Tuning a nanobody against a bacterial DUF1330 protein

A tyrosine on a helix of the target, a bacterial DUF1330 domain-containing protein, lay in a site that ran from that helix onto the neighbouring strands. A nanobody directed at this site was altered by one or two swaps per trial, each trial being compared with the parent sequence, the best design up to that point. All structures and outcomes described here were computed, and none was measured in an experiment.

Target sequence: MLFLYIENVNNLNMKKGYWNGQVFEIKNEEKWNNYLSKYTEIAKKHLENNTGNFVPIFAGQPMGKIQGANLMFAALVEFNSLQEALDCFKGEEYQSAFAELGENPEEAVIRNLSIFEGG

Starting nanobody, numbered sequentially along the chain: QVQLQESGGGLVQAGGSLRLSCAASGSISFILSMGWYRQAPGKQRELVAAINFFGYKNYANSVKGRFTISRDNAANTVYLQMNSLKPEDTAVYYCNVLQRLRNGRGKDYWGQGTQVTVSS

Backbone model:
Amino acid sequence: MLFLYIENVNNLNMKKGYWNGQVFEIKNEEKWNNYLSKYTEIAKKHLENNTGNFVPIFAGQPMGKIQGANLMFAALVEFNSLQEALDCFKGEEYQSAFAELGENPEEAVIRNLSIFEGG
Amino acid sequence: QVQLQESGGGLVQAGGSLRLSCAASGSISFILSMGWYRQAPGKQRELVAAINFFGYKNYANSVKGRFTISRDNAANTVYLQMNSLKPEDTAVYYCNVLQRLRNGRGKDYWGQGTQVTVSS
Repeated sequence: MLFLYIENVNNLNMKKGYWNGQVFEIKNEEKWNNYLSKYTEIAKKHLENNTGNFVPIFAGQPMGKIQGANLMFAALVEFNSLQEALDCFKGEEYQSAFAELGENPEEAVIRNLSIFEGG
Repeated sequence: QVQLQESGGGLVQAGGSLRLSCAASGSISFILSMGWYRQAPGKQRELVAAINFFGYKNYANSVKGRFTISRDNAANTVYLQMNSLKPEDTAVYYCNVLQRLRNGRGKDYWGQGTQVTVSS
């Protein structure tokens, strides 16, 4: 019984993975919109299948700047684990969306995109 | 529970305009997209227009250039401006909201529908 309780707590994995996206400038709206179109279709599949991955838990524009660079938009995307966040990033589906930004993504959008493990 | 309040339908002559609105209220978490579907008698329900959380808009080919979707995020309200209406636009128009619940599951909500009738 005790081993079952310990195993069940461990199986409830309490650490999530996250993508943090921060957009500062959109330089090519067509490429950015093509990326967003594919991203949105992937997110809809995850939501429909109740995977717990890939769908933003937060997205929005800042109400104003307190300090730092001018931020247009930020999003926080939650995953069941750091490994799921990494696997989704490397996966063929997301990479197809990412490719819409072109060979030099900085010519389409100035942003930070980072992967974190949360606690 | 999310409640959808649709308005703006009615009877209009070809070439005319209508504006639909749909306000979402209740237990709102994260809305991935809001949009409009339509269903004419004897036909399957089809997407007309949708707008996602970032403002990306998607339109059916049959309405591009004539319909414009927009969203008021503060009011959780989506609008469909329908210009240059044609008899083939006659249908019941349904508001749709897709949200992510706090437990991570997705849920679609549907309005009761509003009739749009375009006479020749």

In the starting model, the binder's CDR1 placed Phe30 against target residues Pro56 to Ala59, and Leu32 against target Leu47. In CDR2, Asn52 and Tyr56 hydrogen-bonded to target Thr40 and Ser37 respectively, Phe53 lay against target Tyr39, Pro56 and Ala59, and Phe54 met target Leu36 and Phe73. In CDR3, Leu98 touched target Leu47, while Arg100 lay along target Leu47, Val55 and Ile57, bonding to the Val55 backbone and pairing with Glu78.

The K57I+G104R change seemed to help predicted binding, and both swaps entered the parent sequence. Binder Gly104 had only grazed target Leu47, whereas Arg104 rested on target Val55 and formed a salt bridge with Glu78. Binder Tyr56 also gained contact with target Thr40, and binder Arg100 a hydrogen bond to the backbone of target Pro56. Binder position 57 made no lasting contact before or after, so the arginine was the likelier contributor, although it was not tested alone.

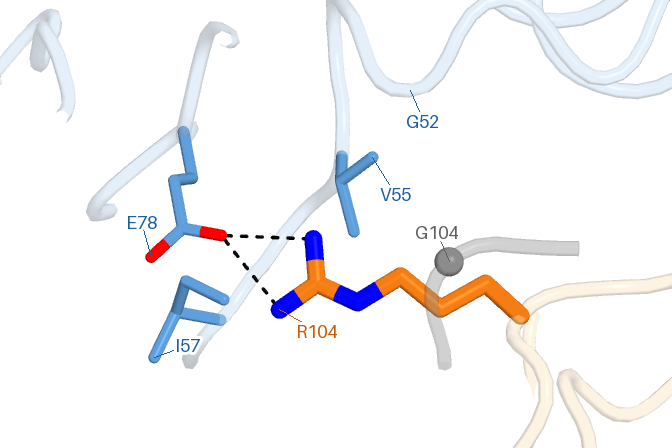
G104R is shown near target Val55, Ile57 and Glu78, with the old side chain gray, the new one orange and the target's residues blue. These views use one predicted model apiece and draw its polar contacts as dashes; the description keeps to bonds found in a majority of the models.

Should F30H+F54Y be adopted, the prediction ran, the target would be held far more weakly. In the parent sequence, Phe30 covered target Pro56, Ile57 and Phe58, and Phe54 now sat against target Tyr39, Phe73 and Ala75. The variant could not be placed reliably on the target. Both swaps brought polar groups to largely nonpolar surfaces, and either could have been responsible.

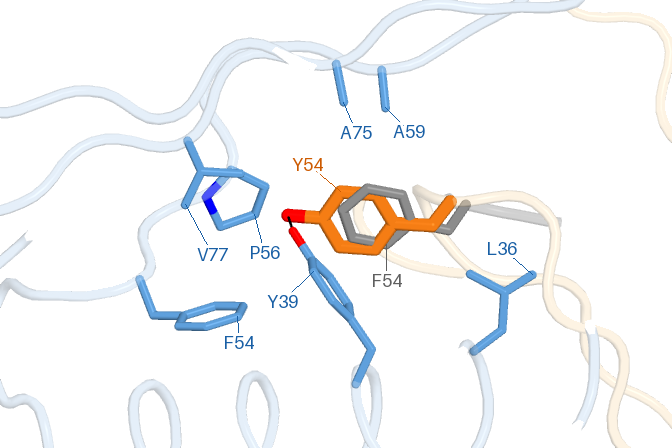
The binder's F54Y swap is shown among target Leu36, Tyr39, Ala75 and Val77.

In mutant L32I+Y56R, predicted binding was greatly diminished. Binder Leu32 had touched target Leu47 and Pro56, and binder Tyr56 had lain across target Leu36, Ser37 and Thr40. No dependable model of the new complex emerged. A flexible, charged arginine was plausibly a poor substitute for a flat ring on the helix, but the altered branching at position 32 may also have mattered.

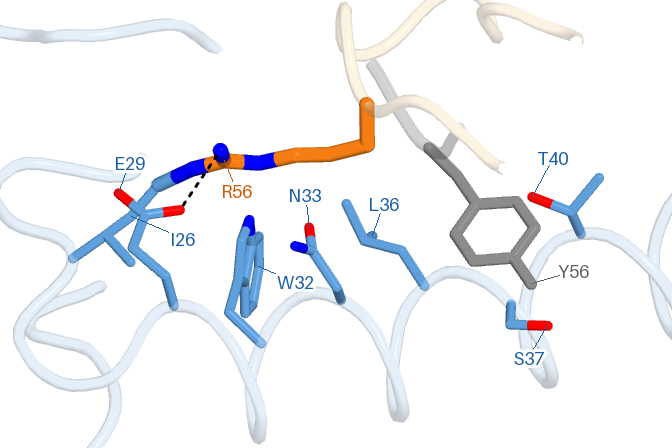
Y56R is shown beside target Asn33, Leu36, Ser37 and Thr40.

Once F54V+R100F was introduced, the nanobody became a much weaker predicted binder, with no trustworthy placement. Valine offered less bulk to the target patch around Phe73, and phenylalanine could not reproduce the arginine's hydrogen bond to the backbone of target Pro56. The two effects could not be separated.

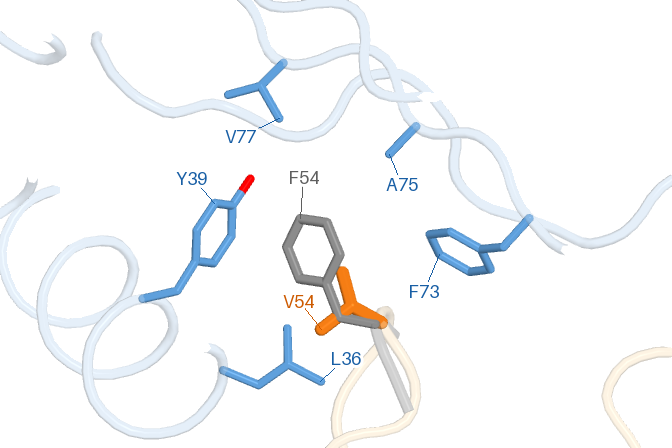
F54V is shown laid onto the earlier design's pose, near target Leu36, Tyr39, Phe73 and Ala75.

After S29R+Y56F, the binder showed a large loss in computed affinity relative to the parent sequence, and its position on the target became uncertain. Binder Ser29 had made no persistent contact, so suspicion fell on the removal of the Tyr56 hydroxyl, a natural partner for target Ser37.

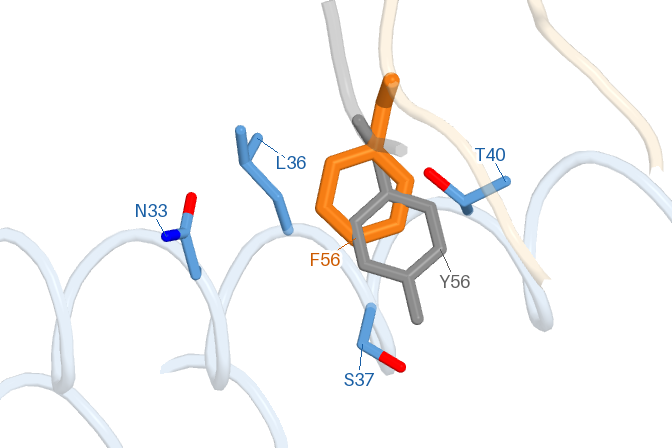
Y56F is shown with target Asn33, Leu36, Ser37 and Thr40.

The Y56F change alone seemed to hurt predicted binding severely, again leaving no reliable complex. This swap was therefore enough to do the damage without S29R. Phenylalanine differs from tyrosine only by the missing hydroxyl, which suggested that the hydrogen bond to target Ser37 mattered beyond the packing of the ring.

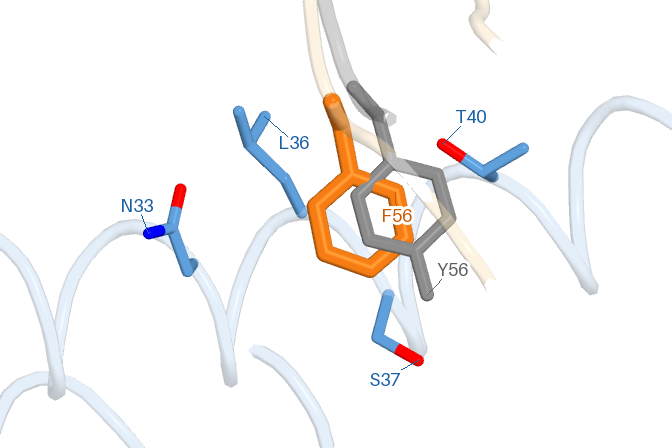
Target Asn33, Leu36, Ser37 and Thr40 are drawn around the binder's Y56F swap.

Were F54Q+Y56H adopted, the target was expected to be held far more weakly. The variant had no convincing placement. Glutamine brought a polar amide to the position facing target Tyr39, Phe73 and Ala75, while the shorter histidine may have been unable to reach target Ser37 as tyrosine had.

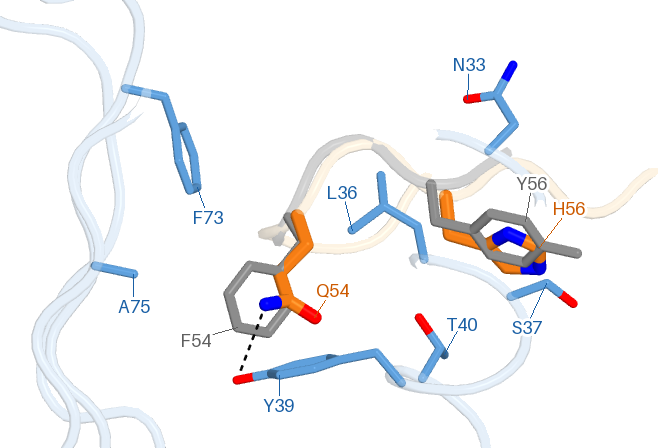
F54Q+Y56H is shown with target Leu36, Ser37, Tyr39, Thr40 and Phe73.

In mutant N52S, modelled binding was sharply diminished, and the complex was no longer well defined. Binder Asn52 had hydrogen-bonded to target Thr40. Serine can also make such bonds, but its shorter side chain probably suited the spacing less well.

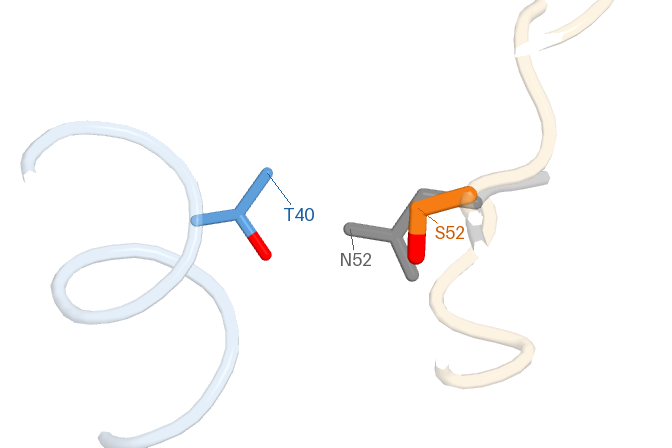
N52S is shown opposite target Thr40.

Once R100E+R105E was introduced, the design became a far weaker binder in the prediction and could not be docked with confidence. Binder Arg100 had engaged target Val55 and the Pro56 backbone, whereas binder Arg105 had merely brushed target Leu47 and Asn50. Glutamate cannot donate arginine's hydrogen bond, and negative charge on CDR3 may have been repelled by target Glu78.

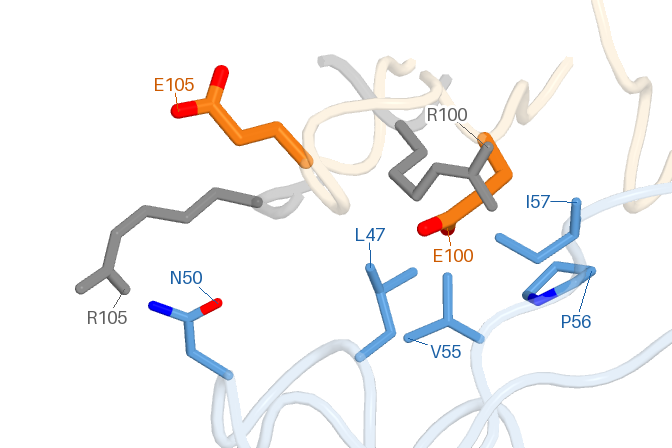
R100E+R105E is shown near target Leu47, Asn50, Val55 and Pro56.

After F54N, the binder showed a steep loss in predicted affinity, with no credible arrangement on the target. This trial isolated binder position 54. A small polar amide presumably could not replace the hydrophobic contact that the ring had made with target Tyr39, Phe73 and Ala75.

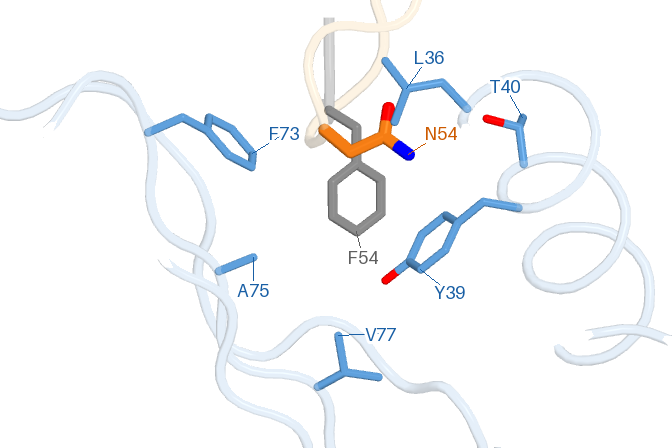
F54N is shown among target Leu36, Tyr39, Phe73 and Ala75.

The F54L+Y56D change seemed to hurt badly in the computation, which yielded no dependable complex. Leucine kept binder position 54 hydrophobic, but aspartate removed the ring that had covered target Leu36, Ser37 and Thr40. Given the earlier sensitivity of binder Tyr56, aspartate was the stronger suspect, though the pair could not prove it.

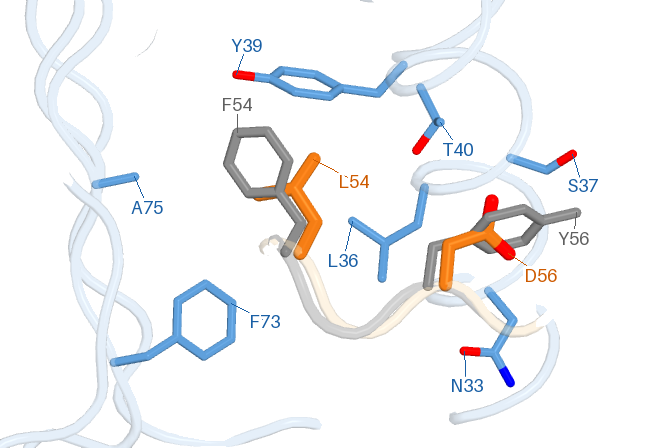
F54L+Y56D is shown with target Leu36, Ser37, Tyr39, Thr40 and Phe73.

Should F54I be adopted, the model indicated, the target would be held far more tightly, and this swap was carried into the parent sequence. Binder Ile54 kept the contacts with target Tyr39 and Phe73 and exchanged Ala75 for Leu36. Next to it, binder Phe53 gained packing against target Tyr39 and Ala43. The compact, branched side chain apparently fitted the hydrophobic patch while letting its neighbour settle against the helix.

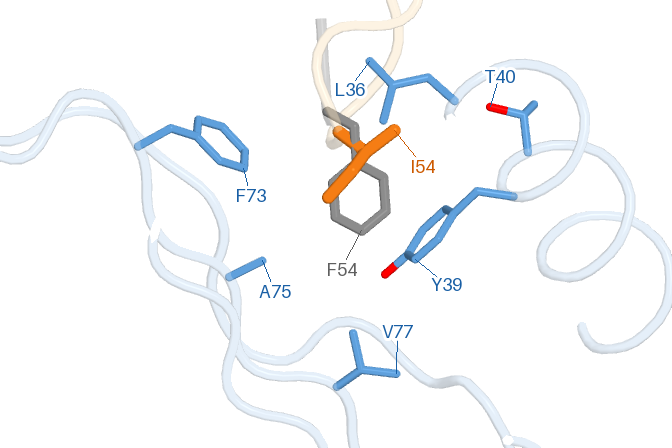
F54I is shown among target Leu36, Tyr39, Phe73 and Ala75.

In mutant N52S, now made on the Ile54 parent sequence, predicted binding was again greatly diminished. Binder Ser52 still hydrogen-bonded to target Thr40, but binder Tyr56 lost its bond to target Ser37. Keeping the Thr40 bond with a shorter side chain may have shifted the loop, so that the cost appeared at another residue.

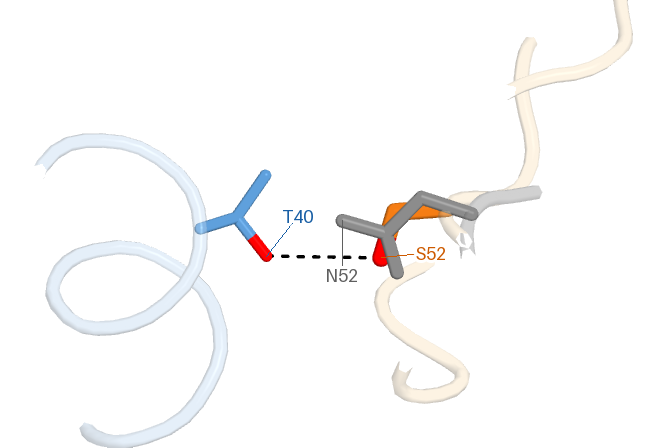
Target Thr40 is drawn beside the binder's N52S swap.

Once R100I was introduced, the nanobody became a much weaker predicted binder. Isoleucine touched target Leu47 but gave up the arginine's contact with target Val55 and its hydrogen bond to the Pro56 backbone. Binder Phe53 also lost contact with target Ala43. The new hydrophobic contact seemed a poor exchange for a polar anchor on the strand.

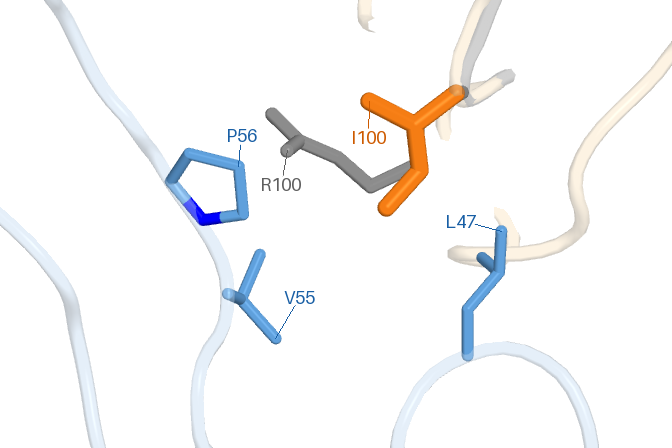
R100I is shown near target Leu47, Val55 and Pro56.

After F53W, the binder showed roughly the same computed affinity as the parent sequence, which kept Phe53. Tryptophan retained target Tyr39 and Pro56, lost Ala43 and reached Ala59 and Val77. There appeared to be room for a larger ring, with gains and losses about cancelling.

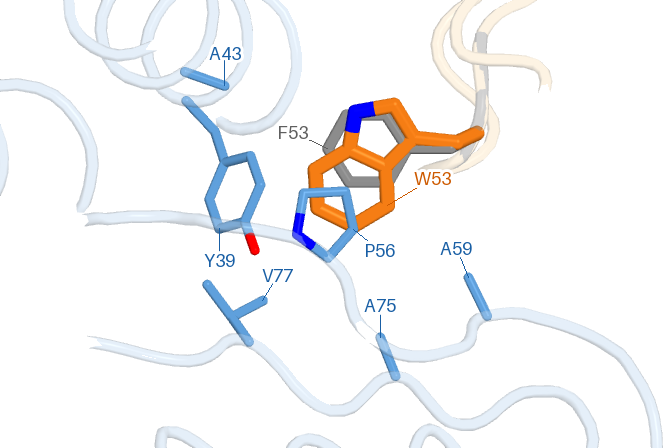
F53W is shown with target Tyr39, Ala43, Pro56, Ala59 and Val77.

The I54Y change seemed to hurt predicted binding greatly, and the variant could not be placed with any assurance. Where isoleucine had fitted against target Leu36, Tyr39 and Phe73, tyrosine was probably too long, and its hydroxyl costly to bury.

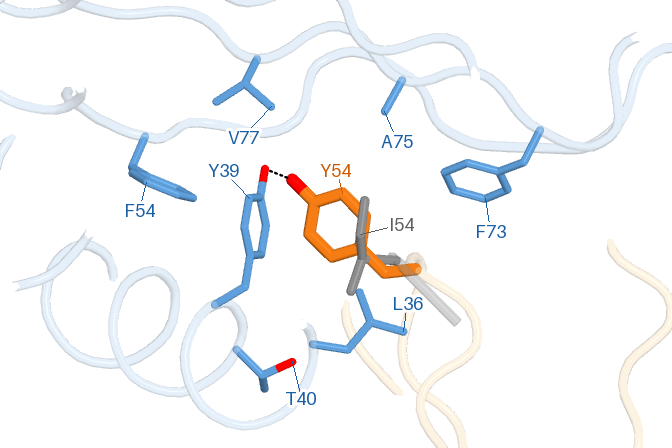
I54Y is shown among target Leu36, Tyr39, Phe73 and Val77.

Were Y56F adopted in this parent sequence, the target was again predicted to be held far more weakly. The ring still met target Leu36 and Ser37, but lost the Ser37 hydrogen bond and the contacts with Asn33 and Thr40. Binder Phe53 also came away from target Tyr39, and a new contact between binder Arg105 and target Asn50 did not compensate. The hydroxyl thus appeared to help seat the whole loop.

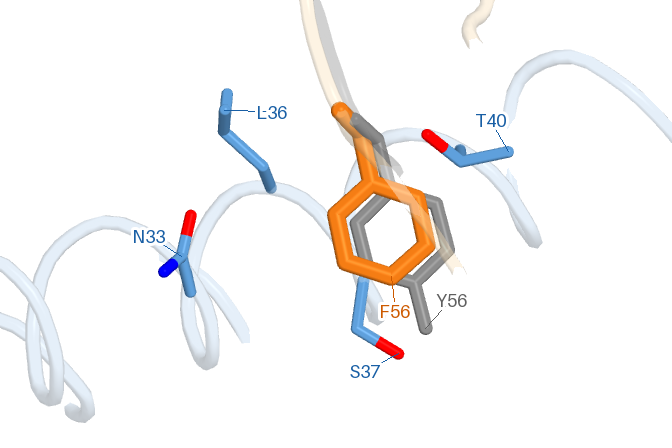
Y56F is shown alongside target Asn33, Leu36, Ser37 and Thr40.

In mutant I54L, predicted binding was diminished, though less drastically than with tyrosine. Leucine touched the same target residues as isoleucine, namely Leu36, Tyr39 and Phe73. However, binder Phe53 lost target Tyr39 and Ala43, and binder Tyr56 lost target Thr40. Because leucine and isoleucine are isomers, the position of the branch probably governed how well the neighbours packed.

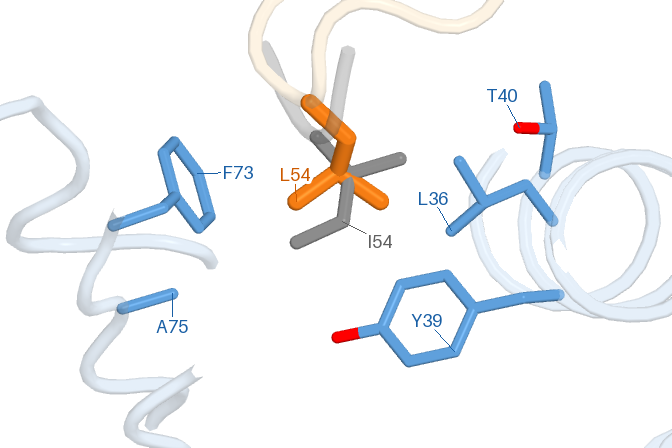
I54L is shown with target Leu36, Tyr39, Thr40 and Phe73.

The best design overall carried K57I+G104R+F54I and was predicted to bind far better than the starting nanobody, with a confidently modelled interface.

Final sequence: QVQLQESGGGLVQAGGSLRLSCAASGSISFILSMGWYRQAPGKQRELVAAINFIGYINYANSVKGRFTISRDNAANTVYLQMNSLKPEDTAVYYCNVLQRLRNRRGKDYWGQGTQVTVSS

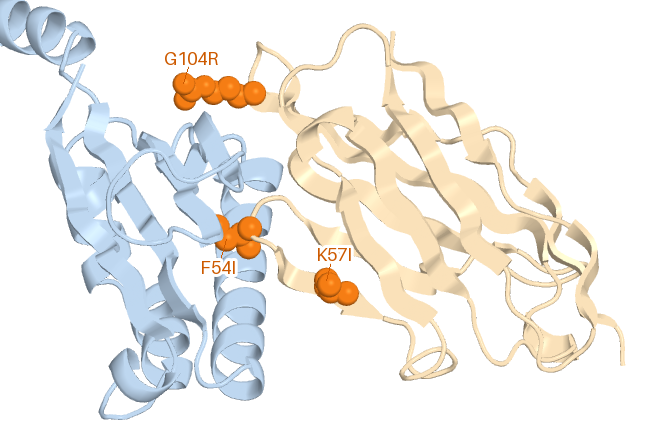
The whole final complex is shown with the target pale blue, the binder pale orange and the side chains that differ from the start as orange spheres.

The predictions favored a binder whose CDR2 fitted closely against the target helix. Position 54 did best with isoleucine against target Leu36, Tyr39 and Phe73, and position 53 accepted either phenylalanine or tryptophan against target Tyr39 and Pro56. Binder Asn52 and Tyr56 supplied the hydrogen bonds to target Thr40 and Ser37. On the strands, the models favored Arg100 bonded to the backbone of target Pro56, together with Arg104 paired with target Glu78, although the latter was tested only alongside K57I. Binder Phe30 and Leu32 provided hydrophobic cover around target Pro56 and seemed worth keeping, on the evidence of paired swaps only. The changes to avoid, by these predictions, were polar or bulky residues and even leucine at binder position 54, a shortening of Asn52 to serine, removal of the Tyr56 hydroxyl, and hydrophobic or, probably, acidic replacements for Arg100.